# Reading the interface between a minibinder and a CopZ family protein

The target was a CopZ family copper chaperone from Acidobacteriota, or possibly one domain of it: MSDSCAVPGSTESCDIVVSQADAKTETRCSACGTEGRPVERQTVLHHVKHEHLERVSDEAFRFCGDQQCPVVYYGDRETRFSVDEMRELVGAKATGDARPICYCFGFTEGDAREEIVHTGKSTIPATVSGLIKAGRCACEVRNPSGACCLGEVNRTVKRLTAERETSMKETLTPADDCCAR

The starting design was a minibinder of 71 residues: NKRKKEKKAEYRLEELEEMLKKIKRSGRSDKRRLRFLEEIYKVMEFEMENGRADPEYFEKFYKIFKKRAKN

Backbone model:
């Protein structure tokens, strides 16, 4: 490790002043510039389609969570995997009722919405928490991001509950019900 | 032939487990390669235990393991 301008791969070289973009590409998504979350290769191996598995190398991989970005995984030696190379829908990239919110236990945004629409609340957070406590959590592998799914479950339920409350406070105008008669 | 495919997958997993044990005992493989082989084995084990033992995935993981174990 050099504390001067002379070491390749260091941000401290005078003659090879790495552009700020170059110095930060290893930790930022090369497509969108978002700082990705480190992820284990076991997780990448689980989520990449089988015809692309040979491209998984011993690189250090990160997960890109930007919803607008097509890149899901990127490695520190430029290997990238996009949404269409993934085995399953990636919850951070998807929208709508099919969006997965807990991969270990098979819950989707639609599952949460159905409960909230019918009862005003969702049992999914408590169910997921209890299942995690009762058994070994597999979220580091099953979740494409490698994170615990309870965070996304809680965020989704909070959002859908707020959406229901707003919807219930609004009074529909006559323009909305032209076919209701 | 589901049953036959499941037996093949179990046999291959056992084979790879034994190979991994031998590689560990020998001490001749570099640590990065050994770690990668362990990661492949772990994802195959995970797939089997979680009822996601898709034949195409198992076949691909098996081939990658065998190839990397030679190097």
């Amino acid at each position: 490790m050099s504390d001067s301008c002379a070491v390749p791969g260091s941000t401290e070289s005078c003659d090879i002043v790495v552009s700020q973009a170059d110095a930060k590409t290893e930790t930022r998504c090369s497509a969108c510039g978002t700082e990705g979350r480190p992820v284990e290769r076991q997780t990448v191996l689980h989520h990449v389609k089988h015809e692309h598995l040979e491209r998984v190398s011993d690189e250090a991989f990160r997960f890109c969570g930007d919803q607008q970005c097509p890149v899901v995984y990127y490695g520190d030696r430029e290997t990238r995997f996009s949404v269409d190379e993934m085995r399953e829908l990636v919850g951070a990239k998807a929208t709508g009722d099919a969006r997965p919110i807990c991969y270990c236990f098979g819950f989707t945004e639609g599952d949460a919405r159905e409960e909230i629409v019918h009862t005003g609340k969702s049992t999914i957070p408590a169910t997921v928490s209890g299942l995690i406590k009762a058994g070994r959590c597999a979220c580091e592998v099953r979740n494409p991001s490698g994170a615990c799914c309870l965070g996304e479950v809680n965020r989704t339920v909070k959002r859908l509950t707020a959406e229901r409350e707003t919807s219930m406070k609004e009074t529909l105008t006559p323009a909305d019900d032209c076919c209701a008669r | 032939n589901k049953r036959k495919k499941e037996k093949k997958a179990e046999y291959r997993l056992e084979e790879l487990e034994e190979m991994l044990k031998k590689i560990k005992r020998s001490g001749r493989s570099d640590k990065r390669r050994l770690r990668f082989l362990e990661e492949i084995y772990k994802v195959m084990e995970f797939e089997m235990e979680n009822g996601r033992a898709d034949p195409e995935y198992f076949e691909k993981f098996y081939k990658i393991f065998k190839k990397r174990a030679k190097n």

The site centred on the target's Leu45, His46, His50 and Leu53, bordered by charged residues such as Arg41, Glu54, Asp58, Arg87 and Arg142. The binder met it with helices 2 and 3 and the loop between them. All structures and outcomes here were computed, not measured. Each step began from the best design so far and was compared with it.

## Helix 2 and the connecting loop

The first step, F36Y and K42Q in helix 2, came out far behind in the prediction. The binder's Phe36 had rested against target Arg41, Val56 and Ser57, while its Lys42 only grazed target Gln42. The variant could not be placed reliably, so any cost of the added hydroxyl remained conjecture.

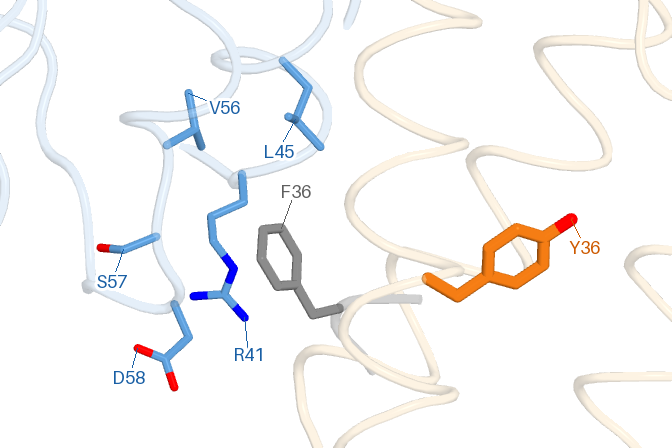
F36Y, overlaid on the earlier pose near target Arg41, Val56 and Ser57, with the old side chain gray, the new one orange and target residues blue. Throughout, dashed lines are the polar contacts of just the one model drawn; the discussion ignores those that don't recur across predictions.

E39K with the loop replacement R52M was strongly disfavored by the calculation. The binder's Glu39 had formed a salt bridge with target Arg41; lysine reached the target backbone but put like charges together. Methionine also gave up a salt bridge to target Glu88, so both replacements plausibly spoiled charge pairing.

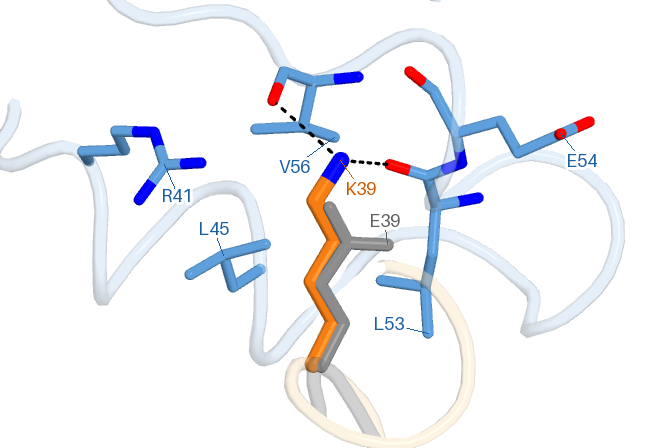
E39K near target Arg41, Leu53, Glu54 and Val56, with the old binder overlaid on the new pose.

With E39D, F46T and D54E, the modelled interaction got much weaker. The binder's Phe46 had lain against target His46, Ala138, Val141 and Arg142, a patch that threonine may be too small to cover. Its loop residue Asp54 had hardly reached the target. No dependable pose emerged.

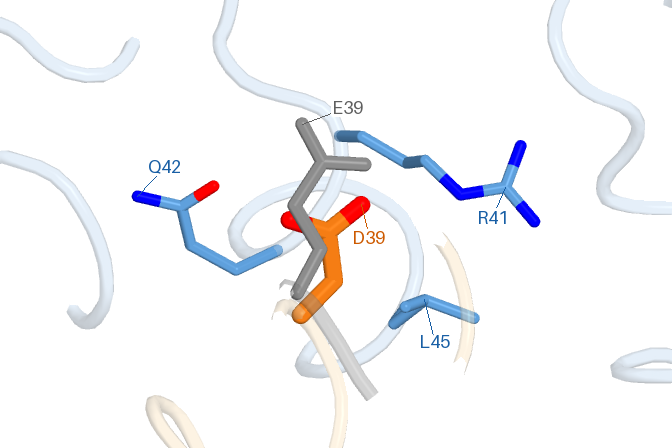
E39D beside target Arg41, Gln42 and Leu45.

## Helix 3 and its neighbours

F36T and I64Y were predicted to diminish binding sharply. One removed an aromatic ring, while the other put a bulky ring where binder Ile64 had fitted against target Leu53 and Glu54. Either could have upset the packing, but the pose was too uncertain to tell.

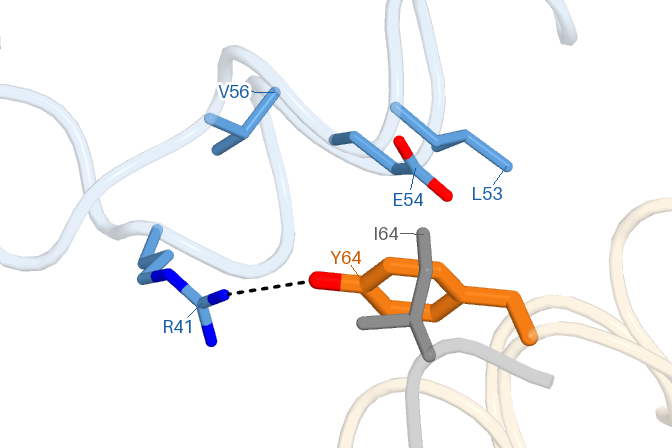
I64Y beside target Leu53, Glu54 and Val56.

Y57S and K60D, both in helix 3, fell far behind in the prediction. The binder's Tyr57 had nestled among target Lys49, His50, Leu53 and Arg87, whereas serine offered only a hydrogen bond to that arginine. Aspartate lost the lysine's salt bridge to target Glu54. Both losses probably mattered.

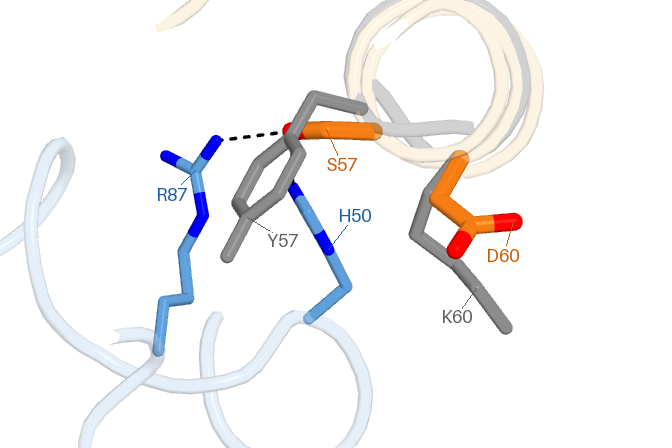
Y57S and K60D near target His50 and Arg87, with the old binder overlaid on the new pose.

## The charged rim

The calculation heavily disfavored R35E, E39I and E47W. Reversing the charge at binder position 35 might have suited nearby target Arg41, but the other replacements removed the acids paired with target Arg41 and Arg87. The variant found no convincing placement.

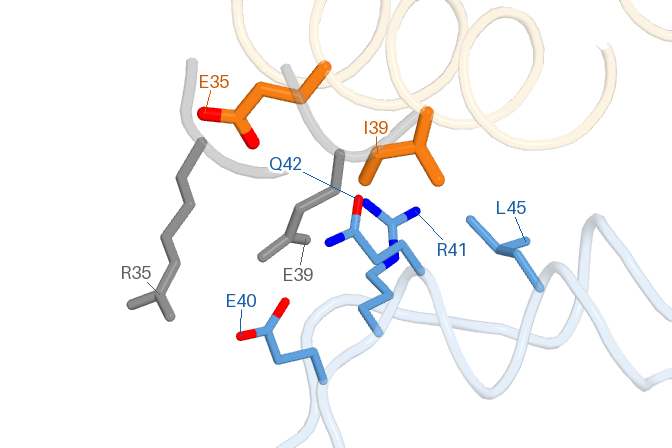
E39I and R35E near target Glu40, Arg41 and Gln42.

F36V, E47L and R52E made the modelled interaction much weaker. Valine no longer reached target Val56 and Ser57, and leucine could not pair with target Arg87. The binder's new Glu52 bridged to target Arg142, but this and other new polar contacts apparently did not compensate.

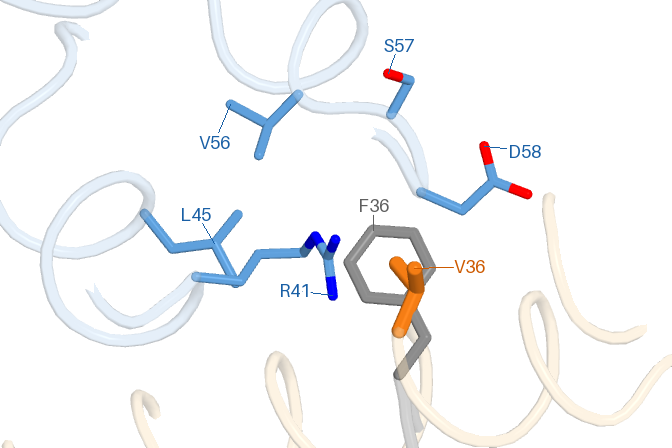
F36V beside target Arg41, Val56, Ser57 and Asp58.

R32K, E47N and I64Y came out far behind in the prediction. The binder's Arg32 had paired with target Asp58, and its Glu47 with target His46 and Arg87. Lysine kept its position's charge and asparagine did not, but without a trustworthy pose the cause stayed unresolved.

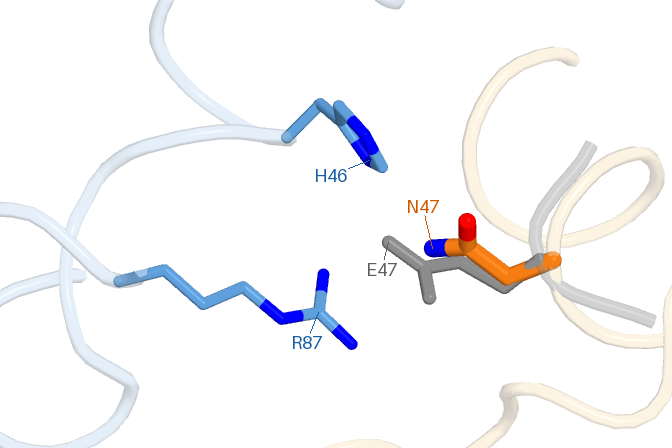
E47N, overlaid on the earlier pose near target His46 and Arg87.

E39D and K67R were predicted to boost binding, and this became the best design so far. The shorter aspartate kept the salt bridge to target Arg41, and binder Ile40 now touched target Leu45, perhaps reflecting a closer fit. In helix 3, binder Arg67 only brushed target Glu54. Neither replacement could be credited alone.

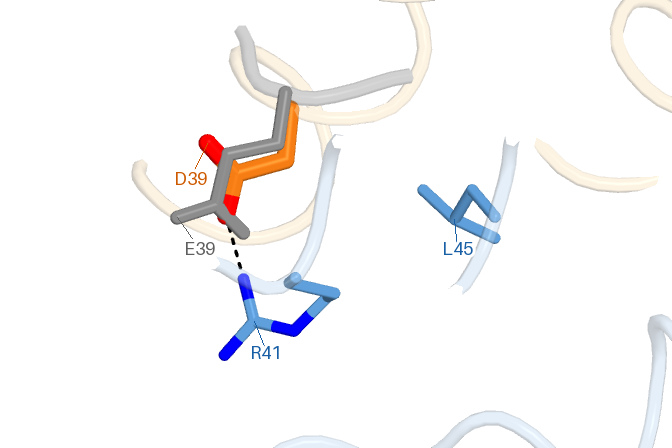
E39D beside target Arg41 and Leu45.

## The central face of helix 2

F36S and F46I were strongly disfavored by the calculation. Serine made no lasting contact, isoleucine retained only target Val141, and the binder shifted. The two broad rings had probably helped seat the helix.

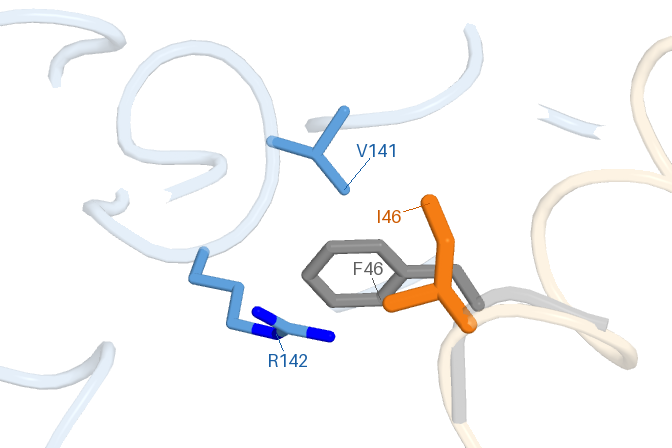
F46I near target Val141 and Arg142, with the old binder overlaid on the new pose.

With K5E, V43E and R68W, the modelled interaction got stronger, and all three were carried forward. The binder's Glu43 preserved valine's packing against target Gln42, Leu45 and His46 while adding hydrogen bonds to the glutamine and histidine; binder Glu47 lost its own bond to that histidine. In helix 3, the new tryptophan settled against target Asp58, while binder position 5, in helix 1, stayed out of contact. Either new interface residue may have contributed.

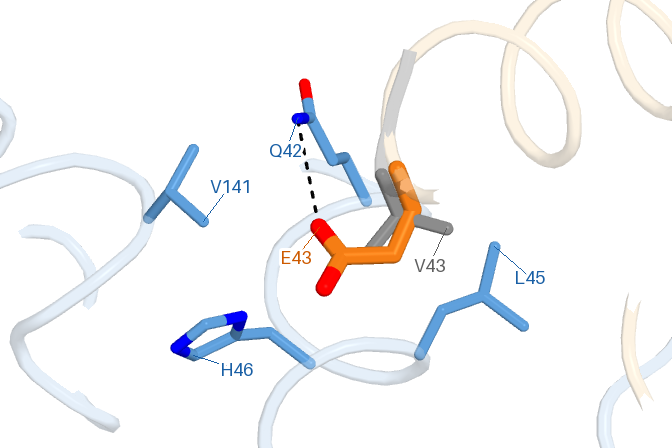
V43E among target Gln42, Leu45 and His46.

## Around the loop and the start of helix 3

E17K and Y57F were predicted to diminish binding greatly. Phenylalanine lacks the hydroxyl through which binder Tyr57 could bond to the backbone of target His50, while binder Glu17, in helix 1, had made no persistent contact. With no reliable pose, the contacts did not explain so large a loss.

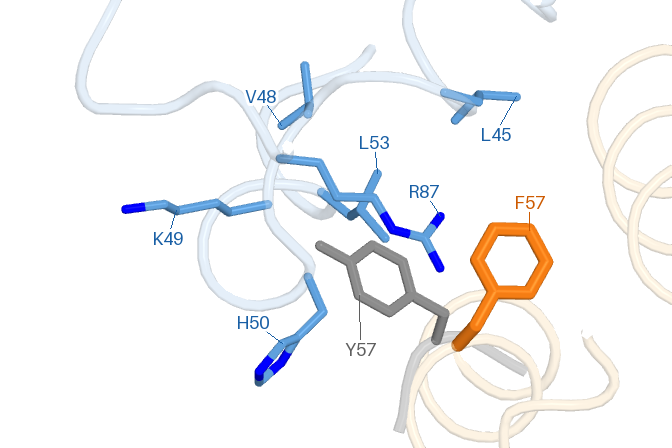
Y57F, overlaid on the earlier pose near target Lys49, His50, Leu53 and Arg87.

R35K, R52E and Y57F landed far behind in the prediction. The binder's Arg52 had engaged target His46, Arg87 and Glu88, and glutamate traded all this for a salt bridge to target Arg142. Phenylalanine lost the backbone hydrogen bond and the contact with target Leu53. Binder position 35 stayed marginal, making it a less likely cause.

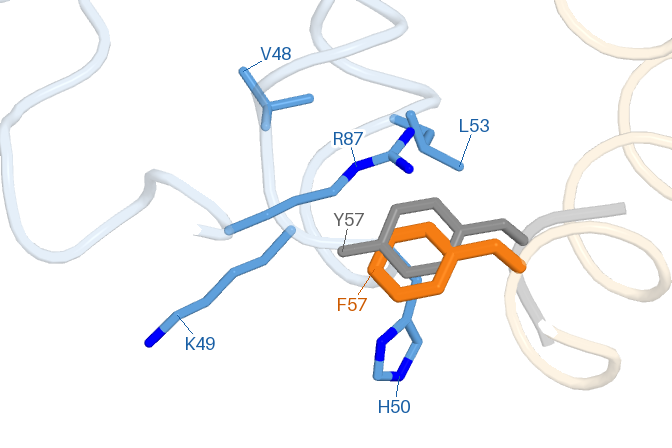
Y57F among target Lys49, His50, Leu53 and Arg87.

R52Q and I64V left the modelled interaction far weaker. Glutamine held none of the arginine's contacts, and the smaller valine scarcely reached target Leu53 and Glu54, suggesting a looser grip in both places.

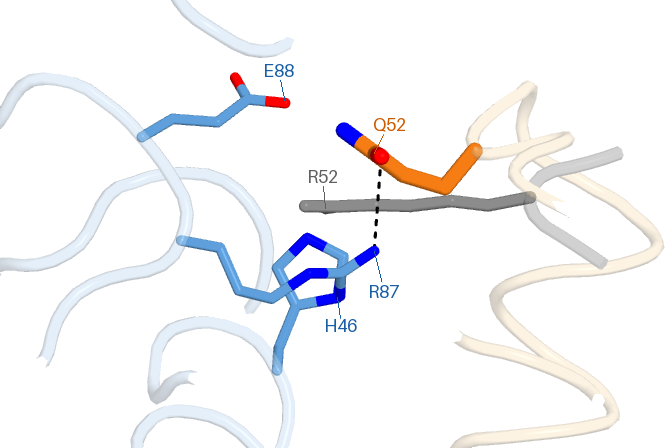
R52Q near target His46, Arg87 and Glu88.

## Across both helices and the loop

E43Q and Y57H came out about level in the prediction and were not kept. Glutamine preserved the hydrogen bonds to target Gln42 and His46, suggesting that a charge was unnecessary there. Histidine lost target Leu53 but bonded to target Arg87 and the backbone of target Val48 and His50.

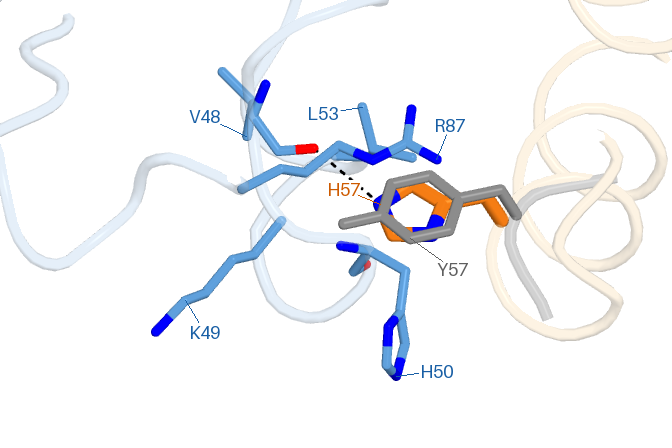
Y57H among target Val48, His50, Leu53 and Arg87.

The calculation strongly disfavored F36Q, F46V and I64D. Both phenylalanine rings were gone, and an acid occupied a position that had faced target Leu53 and Glu54. Lost packing and charge repulsion were plausible causes, though the variant's placement was uncertain.

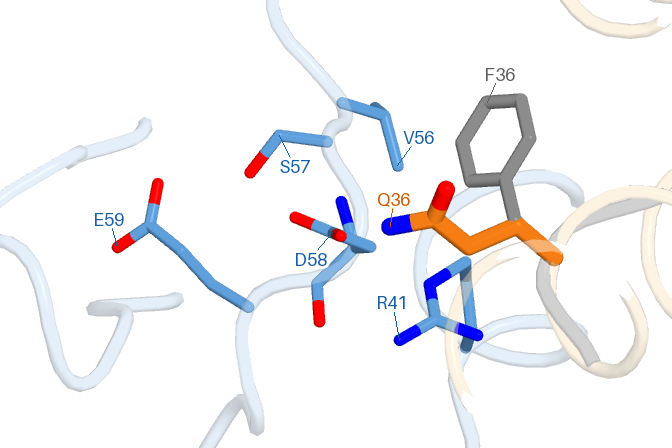
F36Q, overlaid on the earlier pose near target Arg41, Ser57 and Asp58.

R52Y, E56S and K60N were predicted to diminish binding severely. In helix 3, binder Glu56 had hydrogen-bonded to target His50, and binder Lys60 had paired with target Glu54. Shorter, neutral side chains may have forfeited those links, but no dependable pose showed this.

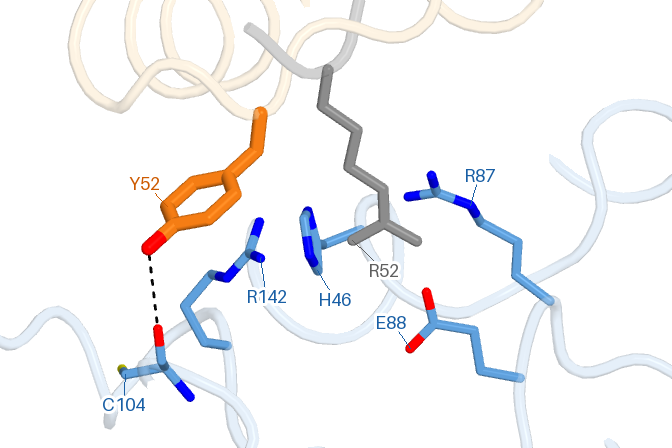
R52Y near target His46, Arg87, Glu88 and Arg142.

R52Y with Y57F left the modelled interaction essentially unchanged, and neither was adopted. Tyrosine lay against target His46 and hydrogen-bonded to target Arg142, while phenylalanine kept the old ring's packing. In this combination, then, the binder's Arg52 and its Tyr57 hydroxyl both appeared dispensable.

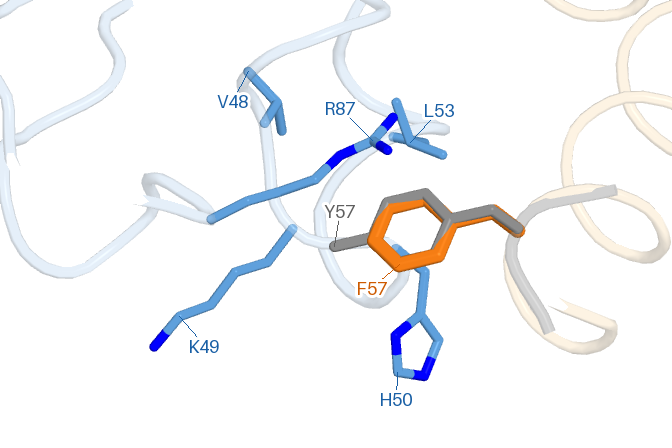
Y57F beside target Lys49, His50, Leu53 and Arg87.

## The whole interface

The best design overall carried K5E, E39D, V43E, K67R and R68W, and came out far ahead of the start in the prediction, with a confidently modelled interface: NKRKEEKKAEYRLEELEEMLKKIKRSGRSDKRRLRFLEDIYKEMEFEMENGRADPEYFEKFYKIFKRWAKN

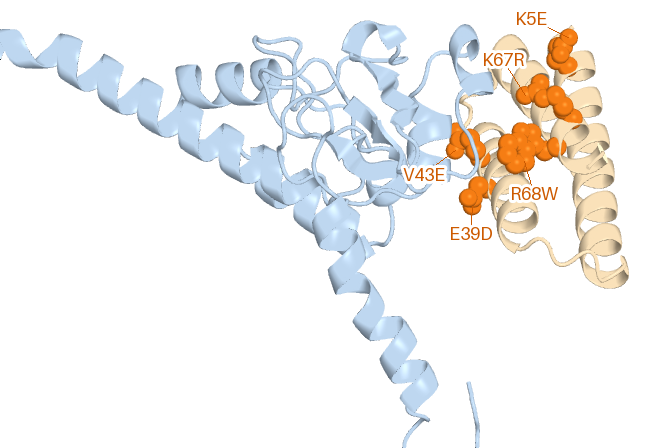
The final complex, with the target pale blue, the binder pale orange and side chains that differ from the start as orange spheres.

The predictions favored a binder with phenylalanine at position 36, against target Arg41 and Ser57, and at 46, against target His46 and Val141. They also favored isoleucine at binder position 64, beside target Leu53, and a ring at 57. Tyrosine served there, histidine held level in one combination, and phenylalanine did so only alongside R52Y.

Around this packing, the calculation favored an acid at binder position 39 facing target Arg41, and a hydrogen-bonding glutamate or glutamine at 43 facing target Gln42 and His46. The binder's Glu47 and Lys60 complemented target Arg87 and Glu54, and its Trp68 added packing at target Asp58. Binder position 52 suited arginine or, in one setting, tyrosine.

The changes to avoid, by these predictions, were replacing the phenylalanines at 36 and 46 or the isoleucine at 64, removing the ring at 57, and neutralizing or reversing the charges at 39, 47 and 60. Because every step combined replacements, each of these preferences remains an inference.